# Mutating a minibinder against a Syntrophomonadaceae thioesterase domain

Our target is a thioesterase domain-containing protein from Syntrophomonadaceae, or possibly one domain of it.

Here is the target: MDVKLYYEKSFGELPNCFQTMNAEFLKYVPDESISVVLPVLEEHLNPGGAMQGGFITAAFDNVFGPLAQLTLQSFGVATIMLSTNYHRPIFSGDNIKITAEVKMKGRTMIHMIAEAYNNEGKLIATANTTYVKTN

And here is the minibinder we start from: SERDERLLRQLRQFFAFFLSSARAKLERGEDPEEVYEIFADLLRLLHRMALEESDDPEVREVIDELFERAMRALRRAREEARRRQ

Predicted structure:
Amino acid sequence: MDVKLYYEKSFGELPNCFQTMNAEFLKYVPDESISVVLPVLEEHLNPGGAMQGGFITAAFDNVFGPLAQLTLQSFGVATIMLSTNYHRPIFSGDNIKITAEVKMKGRTMIHMIAEAYNNEGKLIATANTTYVKTN
Amino acid sequence: SERDERLLRQLRQFFAFFLSSARAKLERGEDPEEVYEIFADLLRLLHRMALEESDDPEVREVIDELFERAMRALRRAREEARRRQ
Repeated sequence: MDVKLYYEKSFGELPNCFQTMNAEFLKYVPDESISVVLPVLEEHLNPGGAMQGGFITAAFDNVFGPLAQLTLQSFGVATIMLSTNYHRPIFSGDNIKITAEVKMKGRTMIHMIAEAYNNEGKLIATANTTYVKTN
Repeated sequence: SERDERLLRQLRQFFAFFLSSARAKLERGEDPEEVYEIFADLLRLLHRMALEESDDPEVREVIDELFERAMRALRRAREEARRRQ
């Protein structure tokens, strides 16, 4: 994948993703973690009424992005790898609470993990990712 | 430029996101001084980061203006929360 093209598609519209998902910032611990909550929106559901996996991955990306940007102190970051595991469906009327954590950072790269929970505190999905500074 | 436009849009939405979150914490009764300190530090970090992204004097002036407006909003939110207790 072209890192520059991926960056532009994934991060150039960060503000739109936050508005589209109606995210609320919960907590930030510098160099360690960020927590965010998002509602499950009707336009993000599959025909069976569960939130589509692609939008769950987008939610993770919206949380990893800010954590990477703030930790590396750079607006210019790009995703090298993002892996998501889906554990439980989530439906309209619920919220997704995501906590992302820094696992390893260098001067120009960062590895993070995240977990997503529903309102009942049950694990919905997990992810891990590597980001790099683009400039 | 297109890059500068994206930068300013990102910065505006970061400021709005953090201010909305700060207000929500204050409405829930969290300590106004603690909320102010945390979010002011975040706004200052974003300000510095944004200034490093552009050498254009006009863009940098807008970055400064956005930051000052965000800081005024945060200070106002702290004062309102102090009055409520």

Every structure and every change in binding we discuss is a computer prediction, not a measurement.

## F14T and M49T

As far as binding the target goes, F14T with M49T is predicted to be detrimental. Small, polar threonines replace greasy side chains in the binder's first and second helices. Neither design can be placed reliably on the target, so we have no contacts to interpret. The starting design remains our baseline, the best so far.

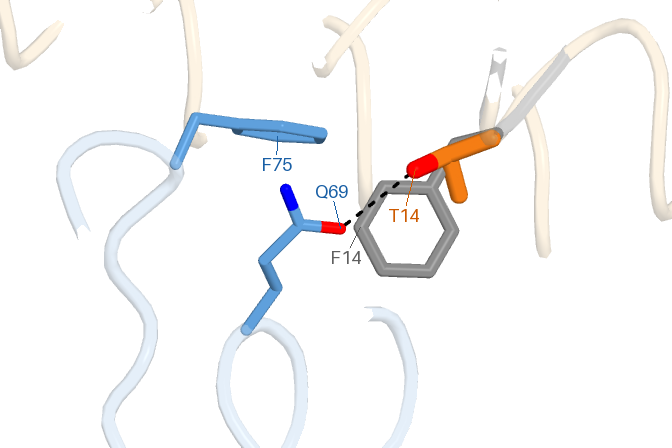
F14T near target Gln69 and Phe75, with the old binder laid onto the new pose, the old side chain gray, the new one orange and target residues blue. In every panel, a dashed line is a polar contact in that particular model; the description keeps to bonds found in a majority of the models.

## R48E

It seems from the prediction that the R48E variant binds less strongly than the baseline. We have reversed a charge in the second helix, but the pose is still uncertain and we cannot say why that hurts. Arg48 stays.

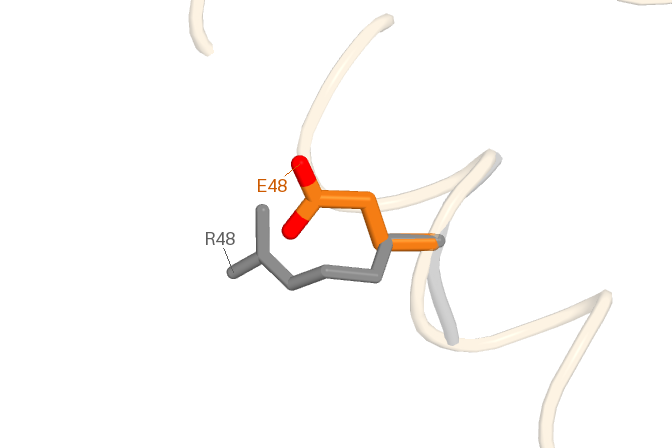
R48E, with the old binder laid onto the new pose and no target residue close enough to draw.

## Q10W and Q13W

With Q10W and Q13W, the binder is expected to hold the target less firmly. Tryptophans on the first helix offer plenty of surface to bury, yet no dependable binding mode emerges. We keep the glutamines.

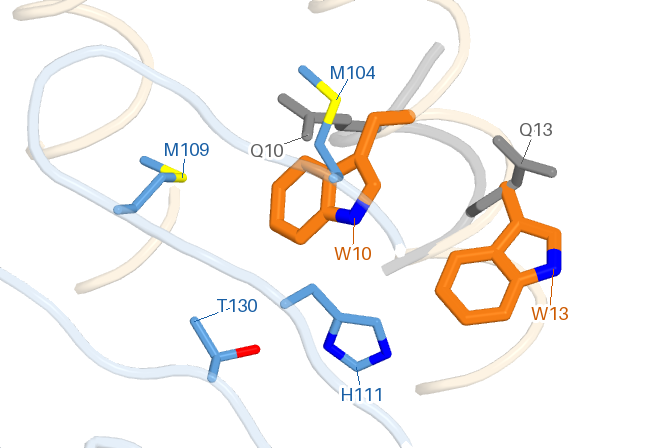
Q10W and Q13W near target Met104, Met109, His111 and Thr130, with the old binder laid onto the new pose.

## F18M

For binding, F18M is computed to be detrimental. A flexible chain replaces an aromatic ring in the first helix, and again the placement is too doubtful to supply a reason. Phe18 stays.

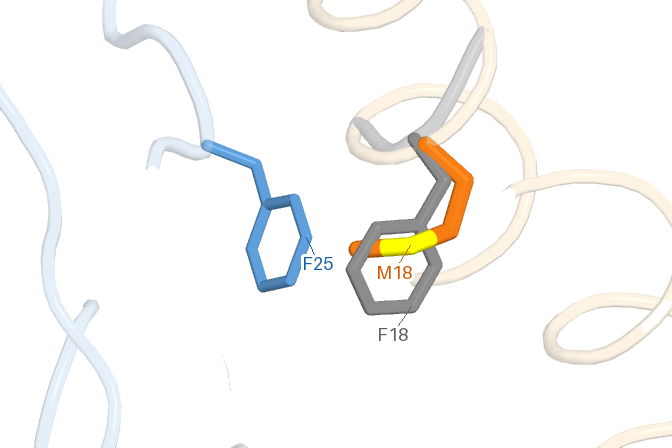
F18M near target Phe25, with the old binder laid onto the new pose.

## L7K

The L7K variant appears, in the model, to bind far more strongly than the baseline. We now have a credible pose, although Lys7, early in the first helix, makes no lasting contact with the target. Perhaps the charge discourages a competing arrangement, but the contacts do not explain the gain. This design becomes our baseline.

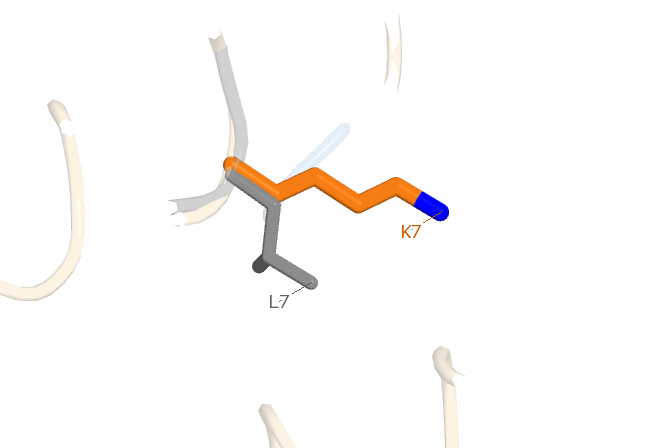
L7K, with the old binder laid onto the new pose and no target residue within drawing range.

## V59I

With V59I, the modelled binder holds the target less firmly. Val59, in the third helix, rests against target Met1, and isoleucine loses that contact. The extra methyl group may fit poorly here, so we keep valine.

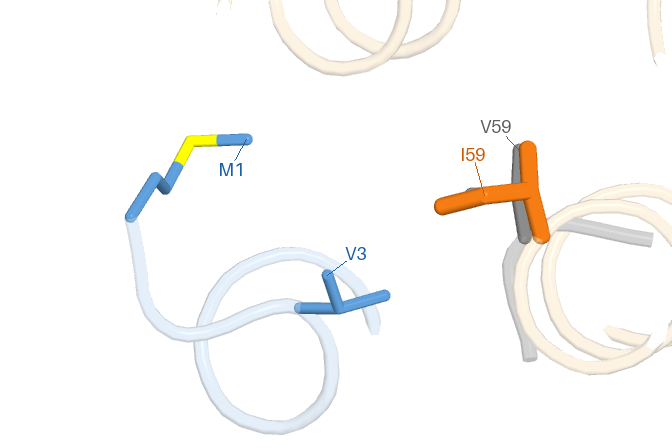
V59I beside target Met1 and Val3.

## A16L, F17E and L19M

As far as predicted binding goes, A16L, F17E and L19M together are severely detrimental. In the baseline's first helix, Ala16 grazes target Gln19, Leu19 meets target Phe11, and Phe17 lies against target Phe18, Ala23, Glu24 and Phe25. After the mutations, the pose becomes unreliable.

We might suspect a charged glutamate on that largely nonpolar patch, but no design separates it from its companions. We discard all three.

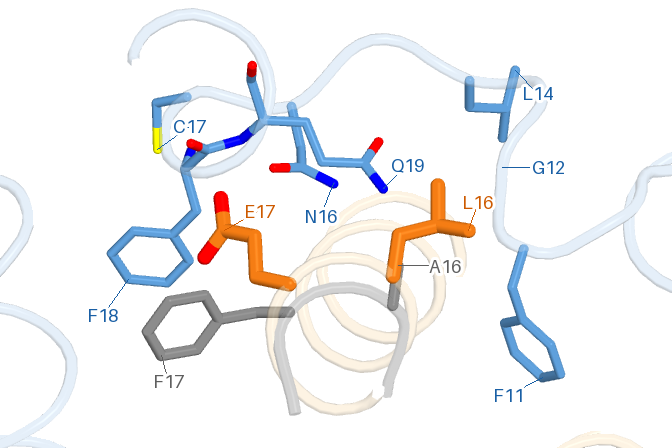
F17E and A16L, laid onto the earlier design's pose, near target Phe11, Leu14, Asn16, Phe18 and Gln19.

## E61A

It seems that the E61A variant is predicted to bind much less strongly than the baseline. Neither glutamate nor alanine at this third-helix position touches the target consistently, so the contacts leave this large loss unexplained. Glu61 stays.

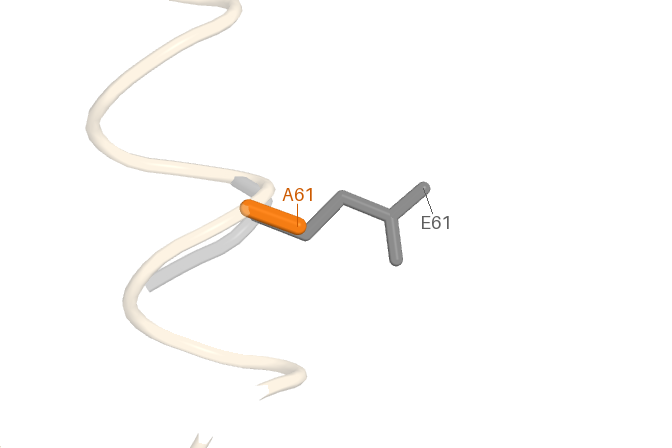
E61A, with no target residue near enough to be shown.

## A16M, L19F and A70G

With A16M, L19F and A70G, the binder's computed hold on the target is far weaker. Ala16 had brushed target Gln19, while Leu19 and the third helix's Ala70 both sat against target Phe11. Now the model cannot settle on a placement.

Bulkier side chains may crowd the interface, and glycine may loosen the helix. We cannot divide the blame, and we keep none of them.

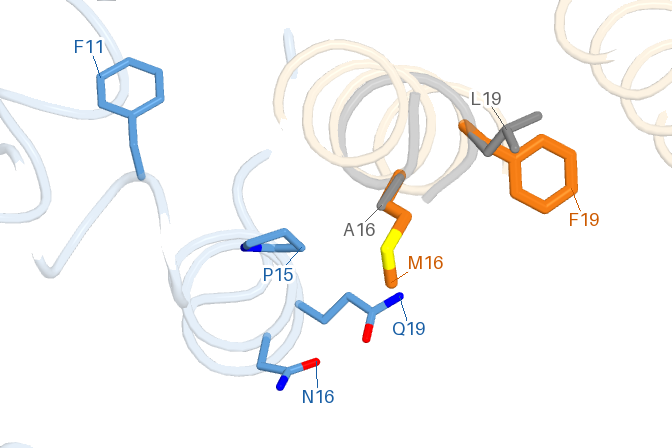
A16M and L19F near target Phe11, Pro15, Asn16 and Gln19.

## K25N

In terms of binding, K25N is expected to be detrimental. Lys25, in the first helix, lightly touches a target strand at Glu24, Phe25 and Leu26. The shorter, uncharged asparagine no longer reaches Glu24, which may matter. New contacts from binder Leu42 to target Leu70 and binder Leu45 to target Gln73 do not rescue the design, so lysine stays.

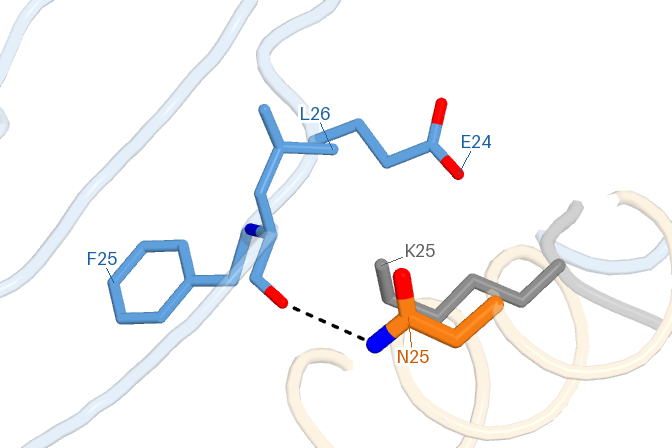
K25N alongside target Glu24, Phe25 and Leu26.

## F17W and A24K

The model suggests that the variant with F17W and A24K binds more strongly than the baseline. Like the phenylalanine before it, Trp17 sits against target Phe18 and Phe25. It gives up the contact with Glu24, but reaches Val36 and Pro66 and hydrogen-bonds to the backbone of Ala23. That chemistry makes sense: tryptophan offers a broad ring for a greasy pocket and an NH for its rim.

Further along the first helix, Ala24 only skimmed target Glu24, whereas Lys24 lies against it, bringing a complementary charge. Binder Glu5 and Lys25 also gain packing with target Met1 and Leu26, respectively. Either mutation could drive the gain, and both enter the baseline.

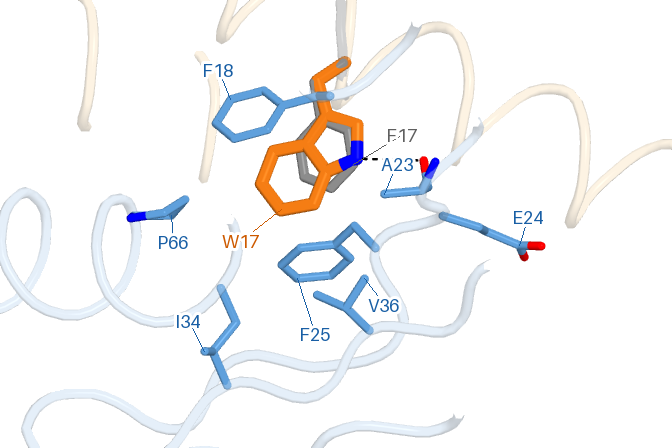
F17W among target Phe18, Ala23, Glu24, Phe25, Ile34, Val36 and Pro66.

## R6N, K7L and F14Y

With R6N, K7L and F14Y, all in the first helix, the binder is predicted to hold the target more firmly. Position 6 stays clear of the target before and after. Tyr14 retains phenylalanine's contacts with target Pro66, Gln69 and Phe75, adds Phe18, and hydrogen-bonds to Gln69, plausibly through its new hydroxyl.

Notice that leucine is back at position 7. It now leans on target Phe75, which lysine did not, while binder Leu11 loses its contact there and binder Gln10 gains a hydrogen bond to that residue's backbone. So lysine's earlier advantage may depend on the surrounding sequence. We carry all three forward without crediting any one alone.

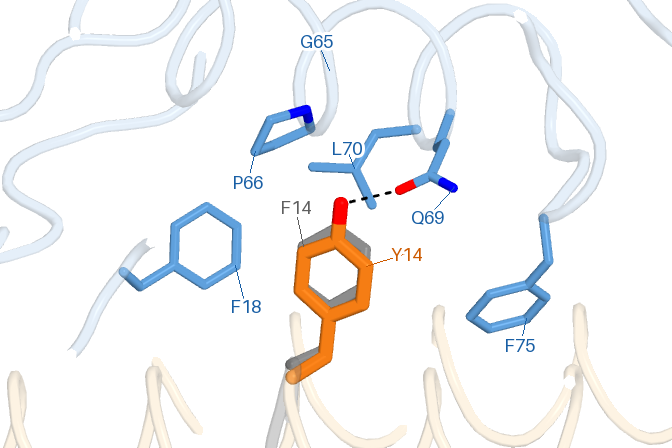
F14Y among target Phe18, Gly65, Pro66, Gln69, Leu70 and Phe75.

## K25Q and L66I

As far as binding goes, K25Q with L66I is computed to be neutral. Lys25 now packs against target Leu26 and hydrogen-bonds to its backbone; glutamine bonds to the backbone of Phe25 instead. In the third helix, Ile66 loses leucine's contact with target Phe11. Binder Arg69 also leaves Phe11 and binder Arg12 leaves target Leu14, while binder Arg9 moves onto Phe11. These exchanges may roughly cancel, and the baseline stands.

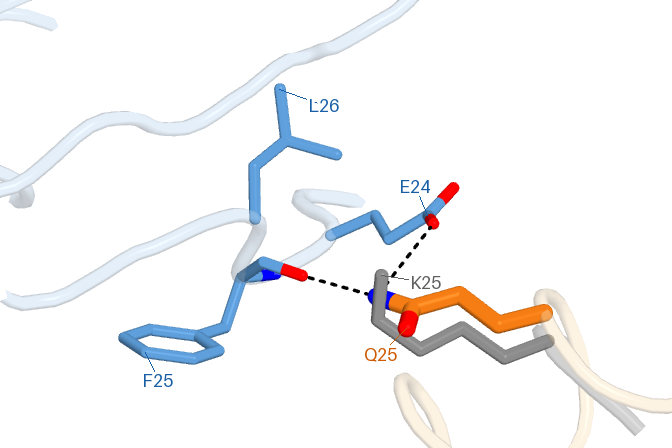
K25Q next to target Glu24, Phe25 and Leu26.

## L66I, R72E and R76E

It seems that the variant with L66I, R72E and R76E binds about as strongly as the baseline in the prediction. This time Ile66 does contact target Phe11, as leucine does. Positions 72 and 76, also in the third helix, have no persistent target contact with either charge, which may be why the reversals are tolerated. We adopt none of these.

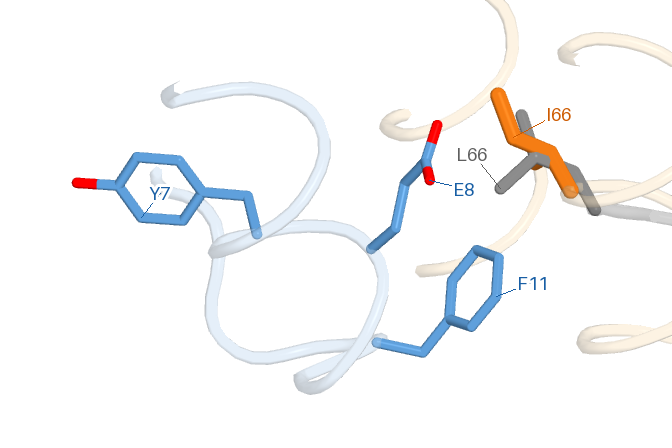
L66I near target Tyr7, Glu8 and Phe11.

## K25Q and L46F

With K25Q and L46F, the binder is expected to hold the target about as firmly. Gln25 trades lysine's Leu26 contacts for hydrogen bonds to target Glu24 and the Phe25 backbone. In the second helix, Phe46 keeps leucine's contact with target Phe75 and extends to Leu70. However, binder Leu45 loses Leu70, and binder Arg12 loses target Leu14. Packing seems merely redistributed, and we keep the baseline.

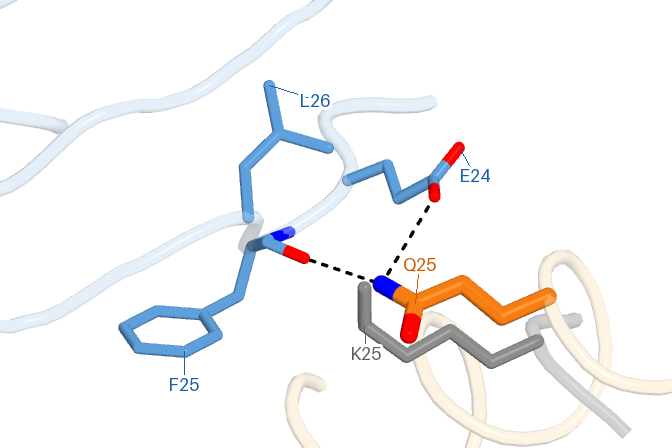
K25Q with target Glu24, Phe25 and Leu26.

## R69G

For modelled binding, R69G is neutral. That may surprise you, because Arg69, in the third helix, hydrogen-bonds to the backbone of target Tyr7 and Lys9 and lies against Phe11. Glycine does none of this, and binder Leu66 and Arg12 lose their contacts with target Phe11 and Leu14, respectively. A new salt bridge from binder Glu65 to target Lys4 may compensate. Arg69 stays.

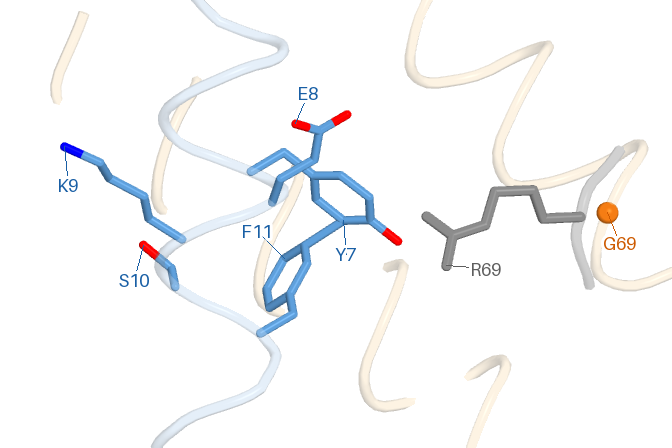
R69G beside target Tyr7, Glu8, Lys9, Ser10 and Phe11.

## L46F

On its own, L46F gives a variant predicted to bind about as strongly as the baseline. The ring again adds target Leu70 to leucine's contact with Phe75. Binder Leu45 gains target Tyr28, but Trp17 loses target Pro66. Binder Lys25 leaves target Leu26 for a salt bridge with Glu24 and a hydrogen bond to the Phe25 backbone. The gains and losses appear to balance, so we keep leucine.

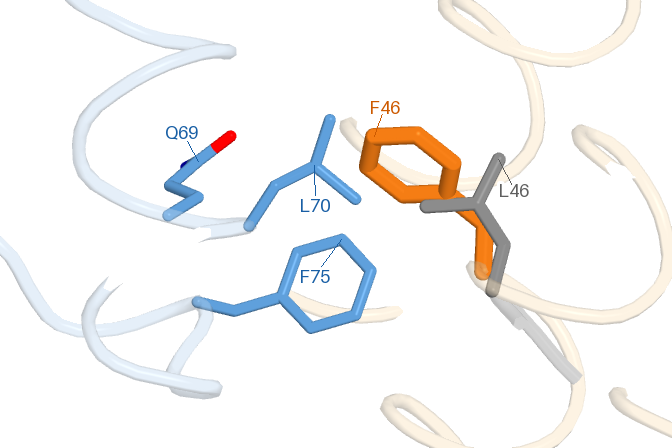
L46F near target Gln69, Leu70 and Phe75.

## What this target wants from a binder

Our best design is the one that introduced R6N, K7L and F14Y. It differs from the start by R6N, F14Y, F17W and A24K, and is predicted to bind far better, in a well-defined pose.

Here is its sequence: SERDENLLRQLRQYFAWFLSSARKKLERGEDPEEVYEIFADLLRLLHRMALEESDDPEVREVIDELFERAMRALRRAREEARRRQ

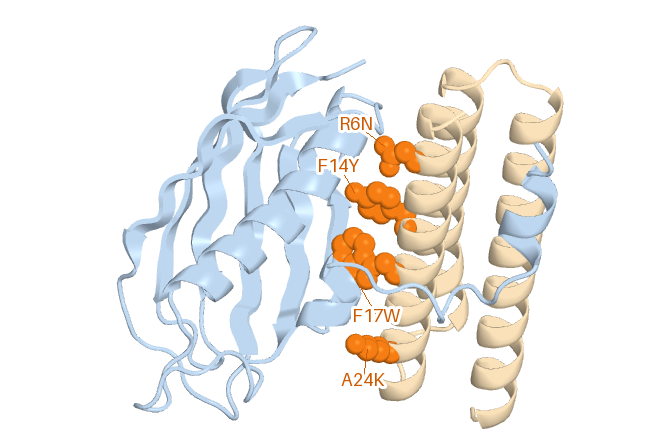
The final complex, with the target pale blue, the binder pale orange and side chains that differ from the start as orange spheres.

The predictions favor a first helix with aromatics that can also hydrogen-bond: Tyr14 against target Pro66, Gln69 and Phe75, and Trp17 against target Phe18, Phe25 and Val36. Both arrived with other mutations, so their individual importance is inferred.

Around them, the favored design covers the target's aromatic rings with nonpolar side chains. Binder Leu7, Leu46, Met49 and Ala50 meet target Phe75; binder Phe18, Phe39 and Leu42 meet target Phe25; and binder Phe15, Leu66 and Ala70 meet target Phe11. At the edges, long polar side chains seem suitable. Binder Lys24 and Arg28 face target Glu24, and position 25 reaches the strand's backbone with lysine or glutamine. Binder Glu61, costly to remove for reasons unclear at the time, forms a salt bridge with target Lys4 in this complex.

The predictions argue against alanine at binder position 61, asparagine at 25 and isoleucine at 59, and against the combinations that enlarge position 16 and alter 19 alongside F17E or A70G. They tolerate phenylalanine at 46, isoleucine at 66, glycine at 69 and glutamates at 72 and 76, but show no clear gain from the designs that carry them.